The target is a four helix bundle protein from the Patescibacteria group.

Target sequence: MRTFRFLELPVYKDGKSFYRKCLFLTKNLNKQYWELGDQLRRAALSVCLNIAEGSAKYSDKDFKRFLENSLGSINEAIACLDIAYDNSLIKKATYEDLKVLAESITKQLEGLAKKLRSS

Starting minibinder sequence: MSARELVAEFRRVARERGRDPSPEEIRELVRRLQRQDPAETLRFLAAEYRDALESGDQDALSDIYALVVAAQDAGDDEFFDALLAELDRVAASL

Co-folded model of the target and the binder:
């Protein structure tokens, strides 16, 4: 079944989980950090959207390119989280959990991209 | 033991150890809270969230966020959904 196949991908489900955490922890930032929160939310959402758009491509080369875009978005989100931690906006345990989830998403995206090169 | 007493004890133990709680320790606290009395836990966390929002206490907010993140991974989806709904209701009421 090709219609909306991305909905069943474990990496897409994990991406939504990552986004939901980022959405909540940026909900009530002080005004001076509103831009940081916006950037984090946009980066986290882009992880999910690139997976979805890539899954609609018939070309493995195009799908792989969108997976690489998603990897770039994960890195951007981690940079935002690192800045948030440095400014005491999130606790150490929160930052560590989100890093672990981001690492898992990264490994899943790399594994998926590797399979596309093999097919 | 009440949700307030459990959280106070958790904070006290963390201070005595002289280190930040690990993610696993926070997840265990959440599991205790939701097993003991989920309705009372939701009322307690809602009250703490309201107080933190009204005072602008970013440190208290970040503590609540750590509990929310841990609750997502603690394995009780029904409690987690109820927690998020309750916190959203508090924010909307302000």

Every structure and outcome here is a computed prediction, and none comes from a binding measurement.

The first mutant, D73E in binder helix 4, underperforms the starting design in silico. D73 forms a salt bridge with target K21 while lying near the like charge of target D97. Glutamate keeps the charge, yet no reliable complex is predicted, so its extra length may fit poorly between these neighbours.

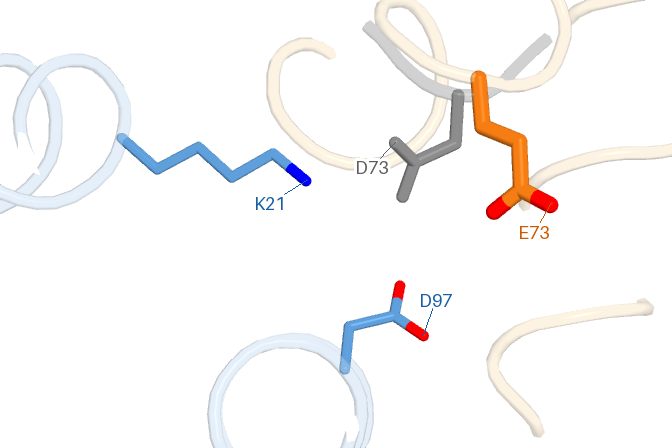
D73E beside target K21 and D97, with the old side chain gray, the new one orange and target residues blue. Each close-up shows one of several predicted models, with close polar atoms joined by dashes; a bond that most other predictions lack is treated as absent in the text.

Y49A, in helix 3, underperforms by a wide margin. Y49 hydrogen bonds to target N28, and with alanine the binder has no dependable placement. A methyl group offers neither the reach nor the hydroxyl of tyrosine, which probably explains the loss.

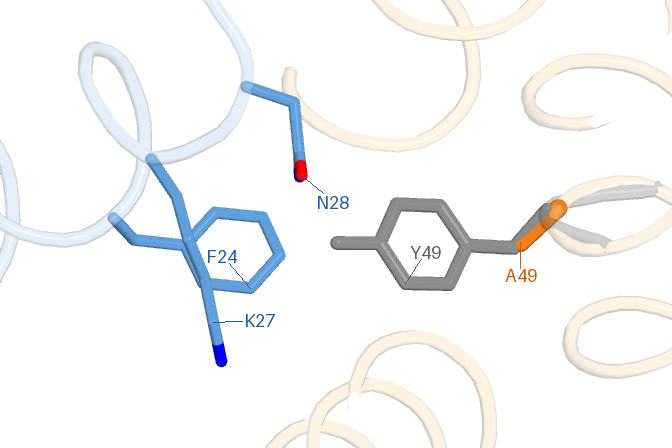
Y49A laid onto the earlier design's pose, near target F24, K27 and N28.

The helix 4 replacement V68M also underperforms. V68 rests against target F24, whereas the mutant's binding mode is uncertain. Both side chains are hydrophobic, so the likely problem is shape: long, flexible methionine may not fit where compact valine does.

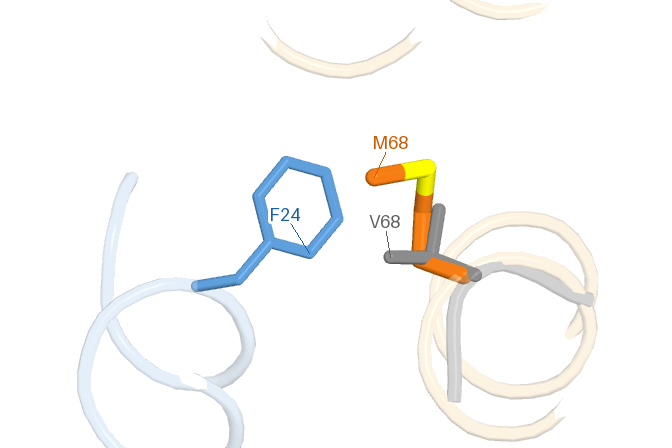
V68M next to target F24.

With D88R in helix 5, the binder greatly underperforms in silico. D88 pairs with the positive charge of target K27, and the reversal leaves no convincing complex. Arginine presumably turns an attraction into a repulsion.

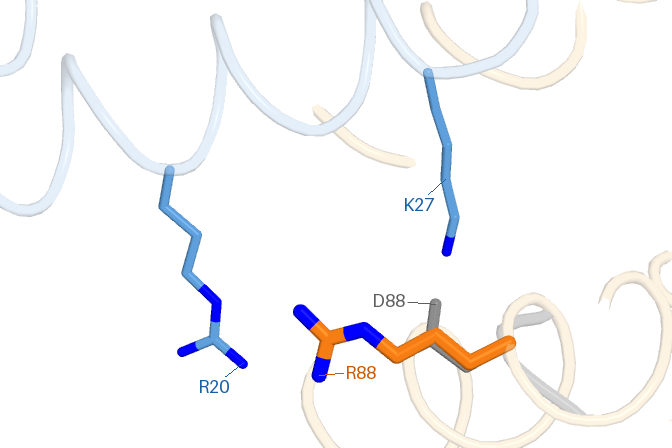
D88R overlaid on the earlier design's pose, with target R20 and K27.

Q72K, in helix 4, underperforms heavily. Q72 hydrogen bonds to target S17 and lies against target K21, but the mutant cannot be placed with confidence. Lysine cannot accept a hydrogen bond and would bring a positive charge beside target K21, and either could be responsible.

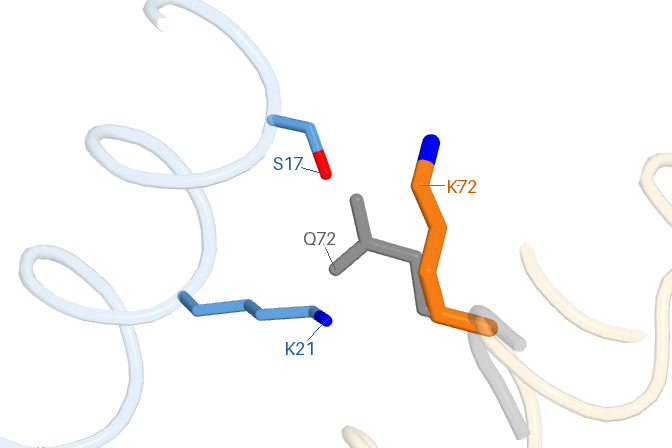
Q72K on the earlier design's pose, beside target S17 and K21.

L84T and A91R, made together in helix 5, outperform the starting design in silico. Threonine keeps leucine's contact with target F24. Where A91 has no steady partner, arginine reaches the target, hydrogen bonding to the backbone of K27 and to N28, against which it also rests. Binder A66 loses contact with target K91. This mutant cannot show which replacement deserves the credit, and both are carried forward as the working design.

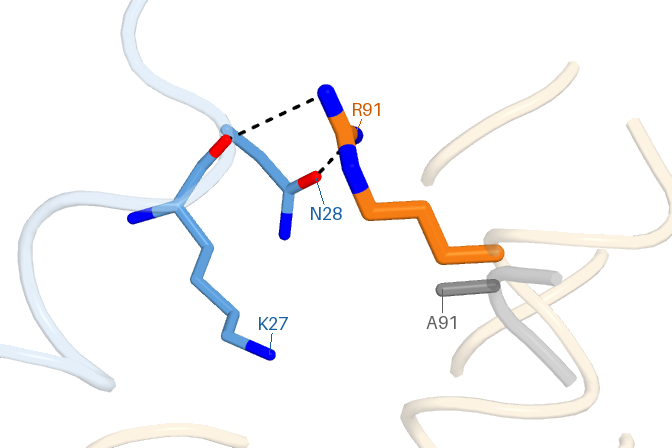
A91R with target K27 and N28.

The pair D20V and P23E sharply underperforms the working design. Loop residue D20 touches target K92, and P23 in helix 2 sits against target A93 and D97. The mutant yields no trustworthy arrangement. Removing an acid near a lysine and adding one near an aspartate could each be costly.

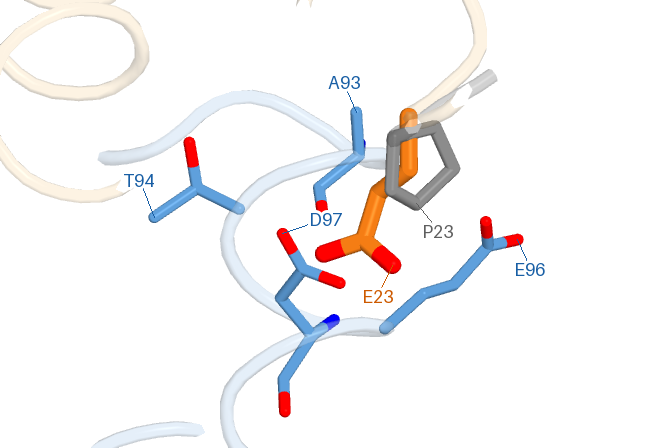
P23E laid onto the earlier design's pose, near target A93, T94, E96 and D97.

D63M, in helix 4, underperforms severely. D63 makes a salt bridge with target K91, which neutral methionine cannot do, and the binder's position becomes uncertain. That charge pair appears to be an important anchor.

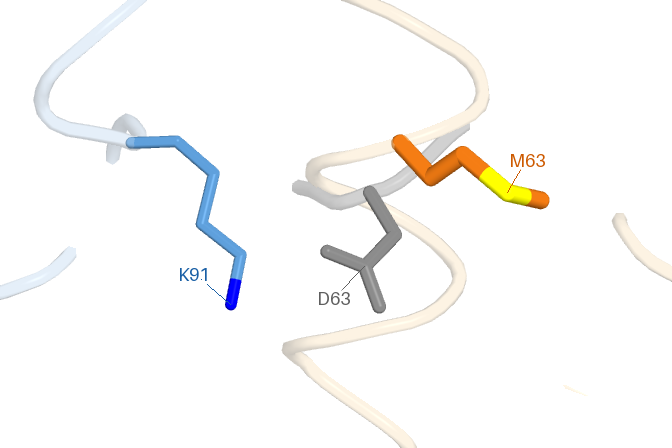
D63M superimposed on the earlier design's pose, with target K91.

R27K, in binder helix 2, outperforms the working design in silico and is kept. Arginine and lysine both form a salt bridge with target D97, so the contacts alone do not explain the gain. Side chains of the same charge need not be interchangeable.

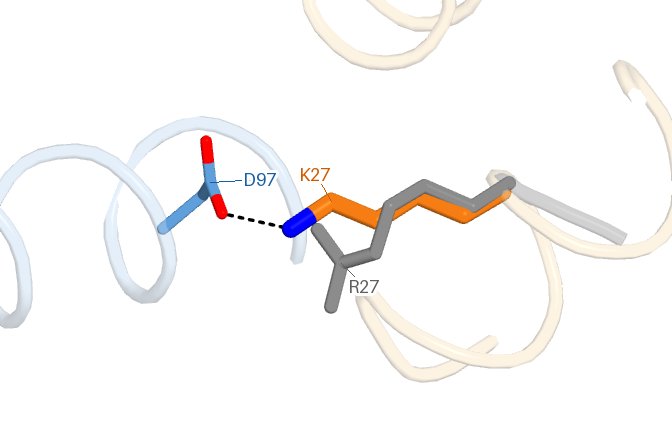
Binder R27K beside target D97.

In helix 5, T84F underperforms. Phenylalanine contacts target F24 just as threonine does, and binder D81 even gains a salt bridge with target R20. The contacts give no clear cause, though a large ring may be harder to accommodate here.

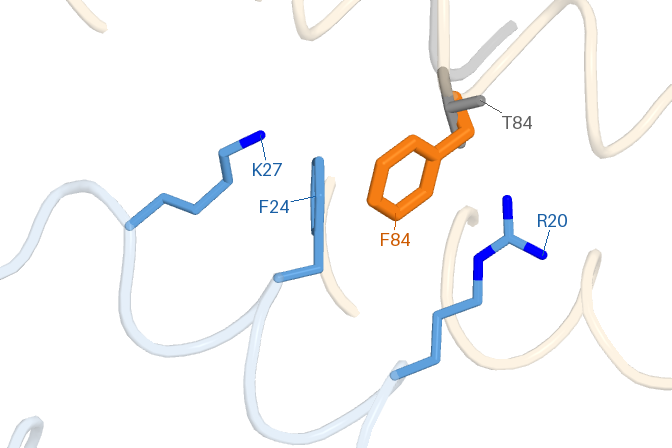
T84F among target R20, F24 and K27.

The binder replacement K27Q underperforms by a large margin. Lysine pairs with target D97, while glutamine gives no reliable complex. Since glutamine is polar but neutral, the positive charge shared by lysine and arginine seems to be what this site needs.

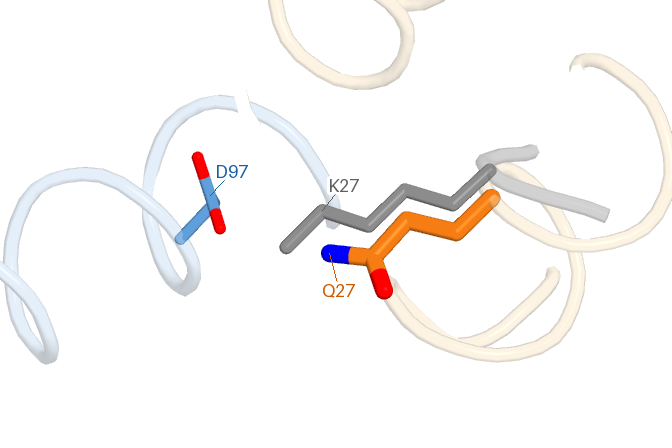
Binder K27Q with target D97.

A mutant combining D63S and R91N strongly underperforms in silico. Serine only grazes target K91, giving up the salt bridge of D63, and binder D20 loses contact with target K92. R91 by now only brushes target K27 and N28, as does asparagine. The lost bridge is the likelier cause, in line with D63M, although the two replacements are not separated.

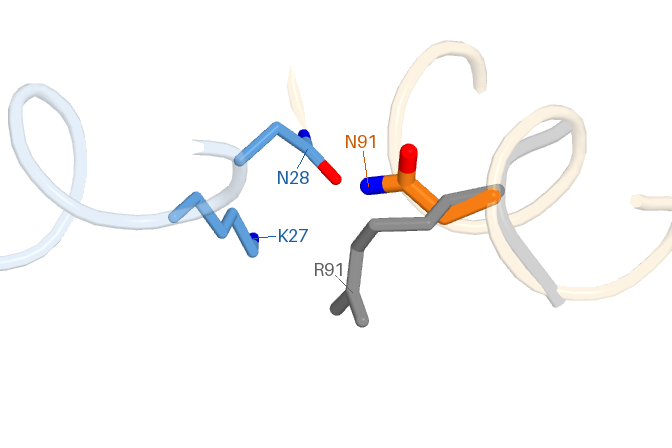
R91N near target K27 and N28.

Together, D20E in the loop and Q58R in helix 4 underperform. Glutamate keeps the contact with target K92 and adds a hydrogen bond to its backbone. Arginine trades glutamine's contact with target L89 for a hydrogen bond to the backbone of target N28, and binder D81 gains a salt bridge with target R20. These contacts do not readily explain the result, and they show that extra polar bonds need not improve a design.

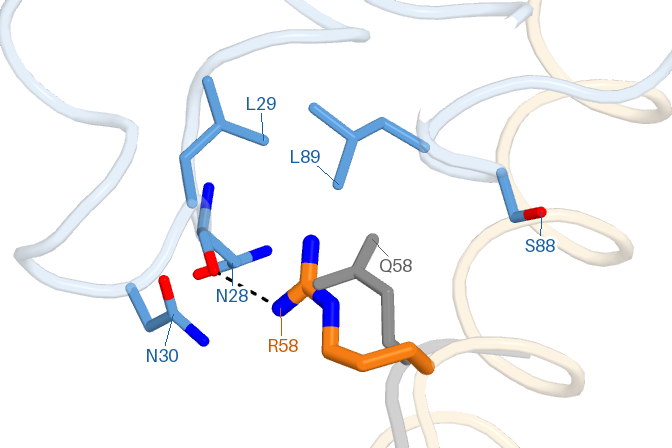
Q58R with target N28, L29, N30, S88 and L89.

Y65W, in helix 4, greatly underperforms the working design. Y65 lies against target F24 and hydrogen bonds to target N28, but with tryptophan the prediction settles on no dependable binding mode. The larger ring system may crowd this patch.

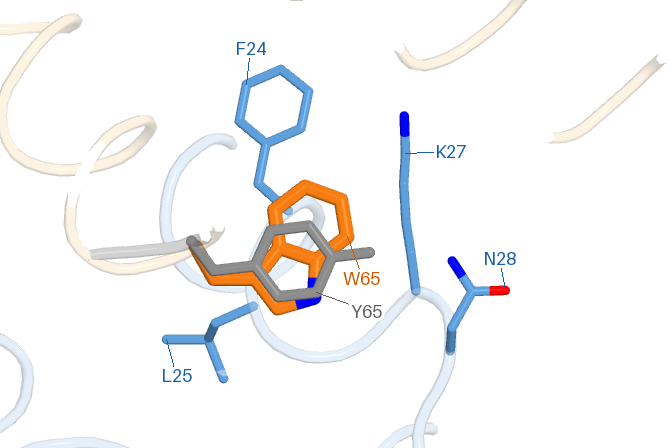
Y65W beside target F24, L25, K27 and N28.

With Q58D and R91H, the binder underperforms in silico. Aspartate gives up glutamine's contact with target L89 and scarcely reaches target N30. Histidine rests against target K27, which arginine only skims. Shortening residue 58 and making it negative may be the cost, but a contribution from histidine cannot be excluded.

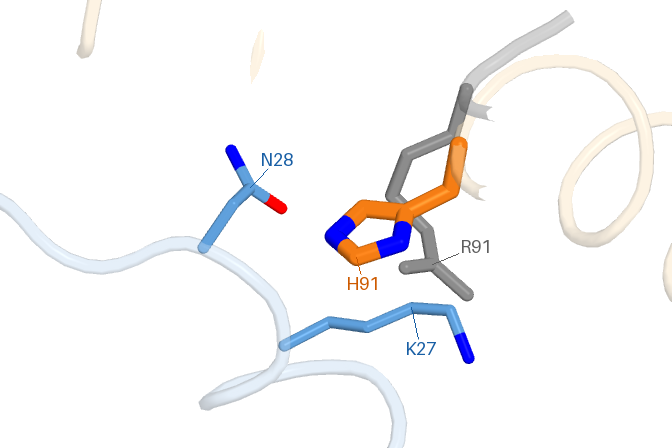
R91H next to target K27 and N28.

Y65V outperforms the working design by a wide margin in silico and is carried forward. Valine gives up tyrosine's hydrogen bond to target N28 but nestles against target F24, L25 and N28. Elsewhere, binder Q58 gains hydrogen bonds to the backbone of target N28 and N30, binder V69 exchanges contact with target L25 for target D97, and binder L53 leaves target N28. A compact hydrophobic side chain plausibly lets helix 4 seat better, a reading that also fits the tryptophan result.

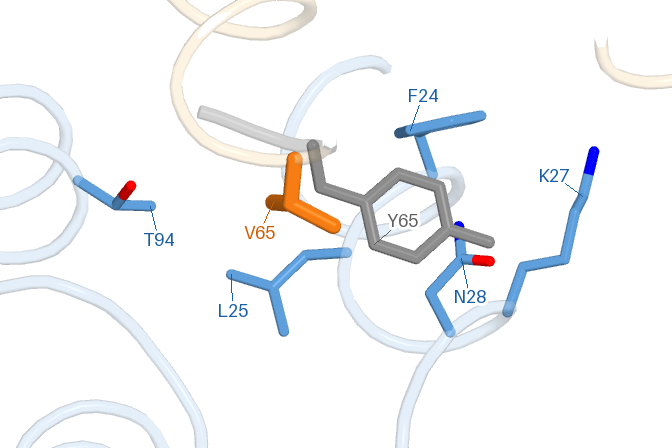
Y65V among target F24, L25, K27, N28 and T94.

The binder replacements K27L and V65A together underperform drastically, and no credible complex emerges. Leucine cannot keep the salt bridge to target D97, and alanine has less surface than valine to offer target F24, L25 and N28. K27Q suggests that losing the charge could be enough, so the effect of alanine itself remains unknown.

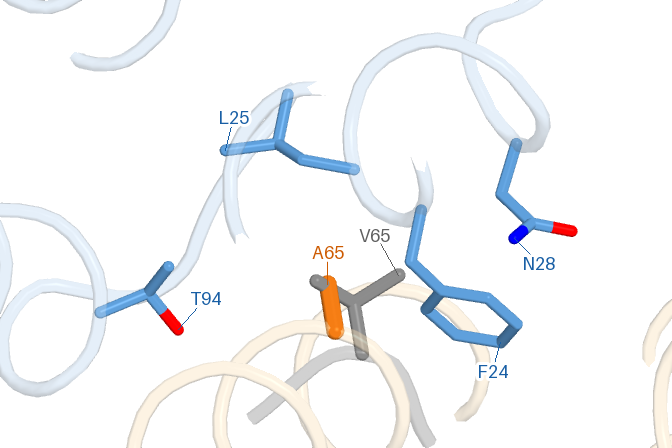
V65A on the earlier design's pose, with target F24, L25, N28 and T94.

Q72W underperforms heavily in silico. In the working design, Q72 hydrogen bonds to both the side chain and backbone of target S17 and lies against target R20 and K21. The mutant's placement is unreliable. Tryptophan is probably too bulky and, like lysine, cannot reproduce an amide's pairing of donor and acceptor.

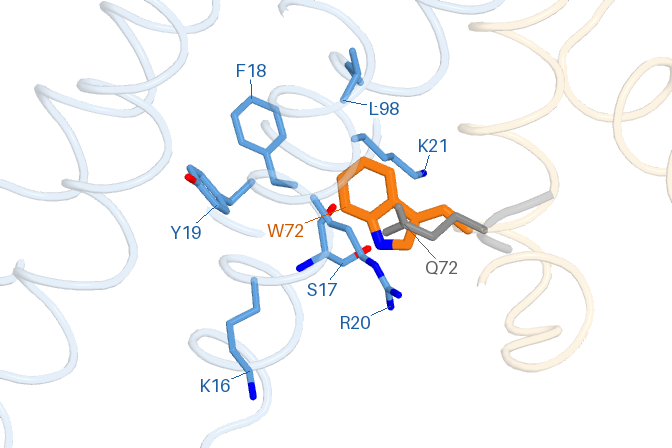
Q72W overlaid on the earlier design's pose, with target residues including S17, R20 and K21.

R91A performs about level with the working design in silico and is not adopted. In this design R91 touches target K27 and hydrogen bonds to its backbone and to target N28, while alanine makes no lasting contact. Those bonds evidently add little, perhaps because ordering a flexible, solvated side chain offsets them. This hints that L84T mattered in the earlier pair, although the binder has since changed elsewhere.

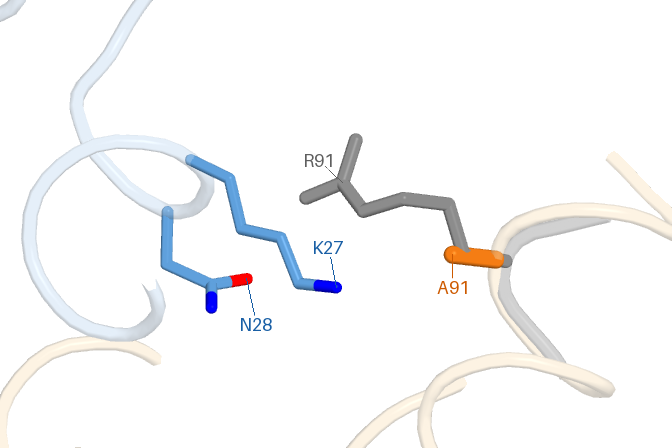
R91A beside target K27 and N28.

The best design overall carries R27K, Y65V, L84T and A91R. It far outperforms the starting design in silico, and its interface is predicted with confidence.

Final sequence: MSARELVAEFRRVARERGRDPSPEEIKELVRRLQRQDPAETLRFLAAEYRDALESGDQDALSDIVALVVAAQDAGDDEFFDALTAELDRVRASL

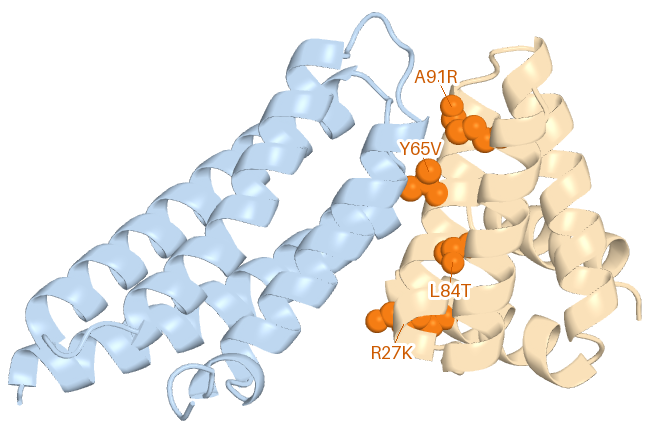
The final complex, with the target pale blue, the binder pale orange and side chains that differ from the start as orange spheres.

For this target, the predictions favor compact hydrophobic side chains at the centre of binder helix 4: valine at 65 against target F24, L25 and N28, and valine at 68 against target F24. At nearby position 84, threonine is preferred to phenylalanine. Around this centre they favor matched charges, with binder D63 facing target K91, binder D73 facing target K21, binder D88 facing target K27, and a positive residue at binder 27, preferably lysine, facing target D97. They also favor keeping the hydrogen bonds from binder Y49 to target N28 and from binder Q72 to target S17. Binder D20, P23 and Q58 seem worth retaining, though the evidence comes only from paired replacements, while arginine at 91 appears dispensable.

The changes to avoid in the binder, as modelled, are neutralizing or reversing its salt bridge partners, lengthening D73, trimming Y49 to alanine, exchanging Q72 for a positive or bulky residue, and placing large side chains at 65, 68 or 84, around target F24.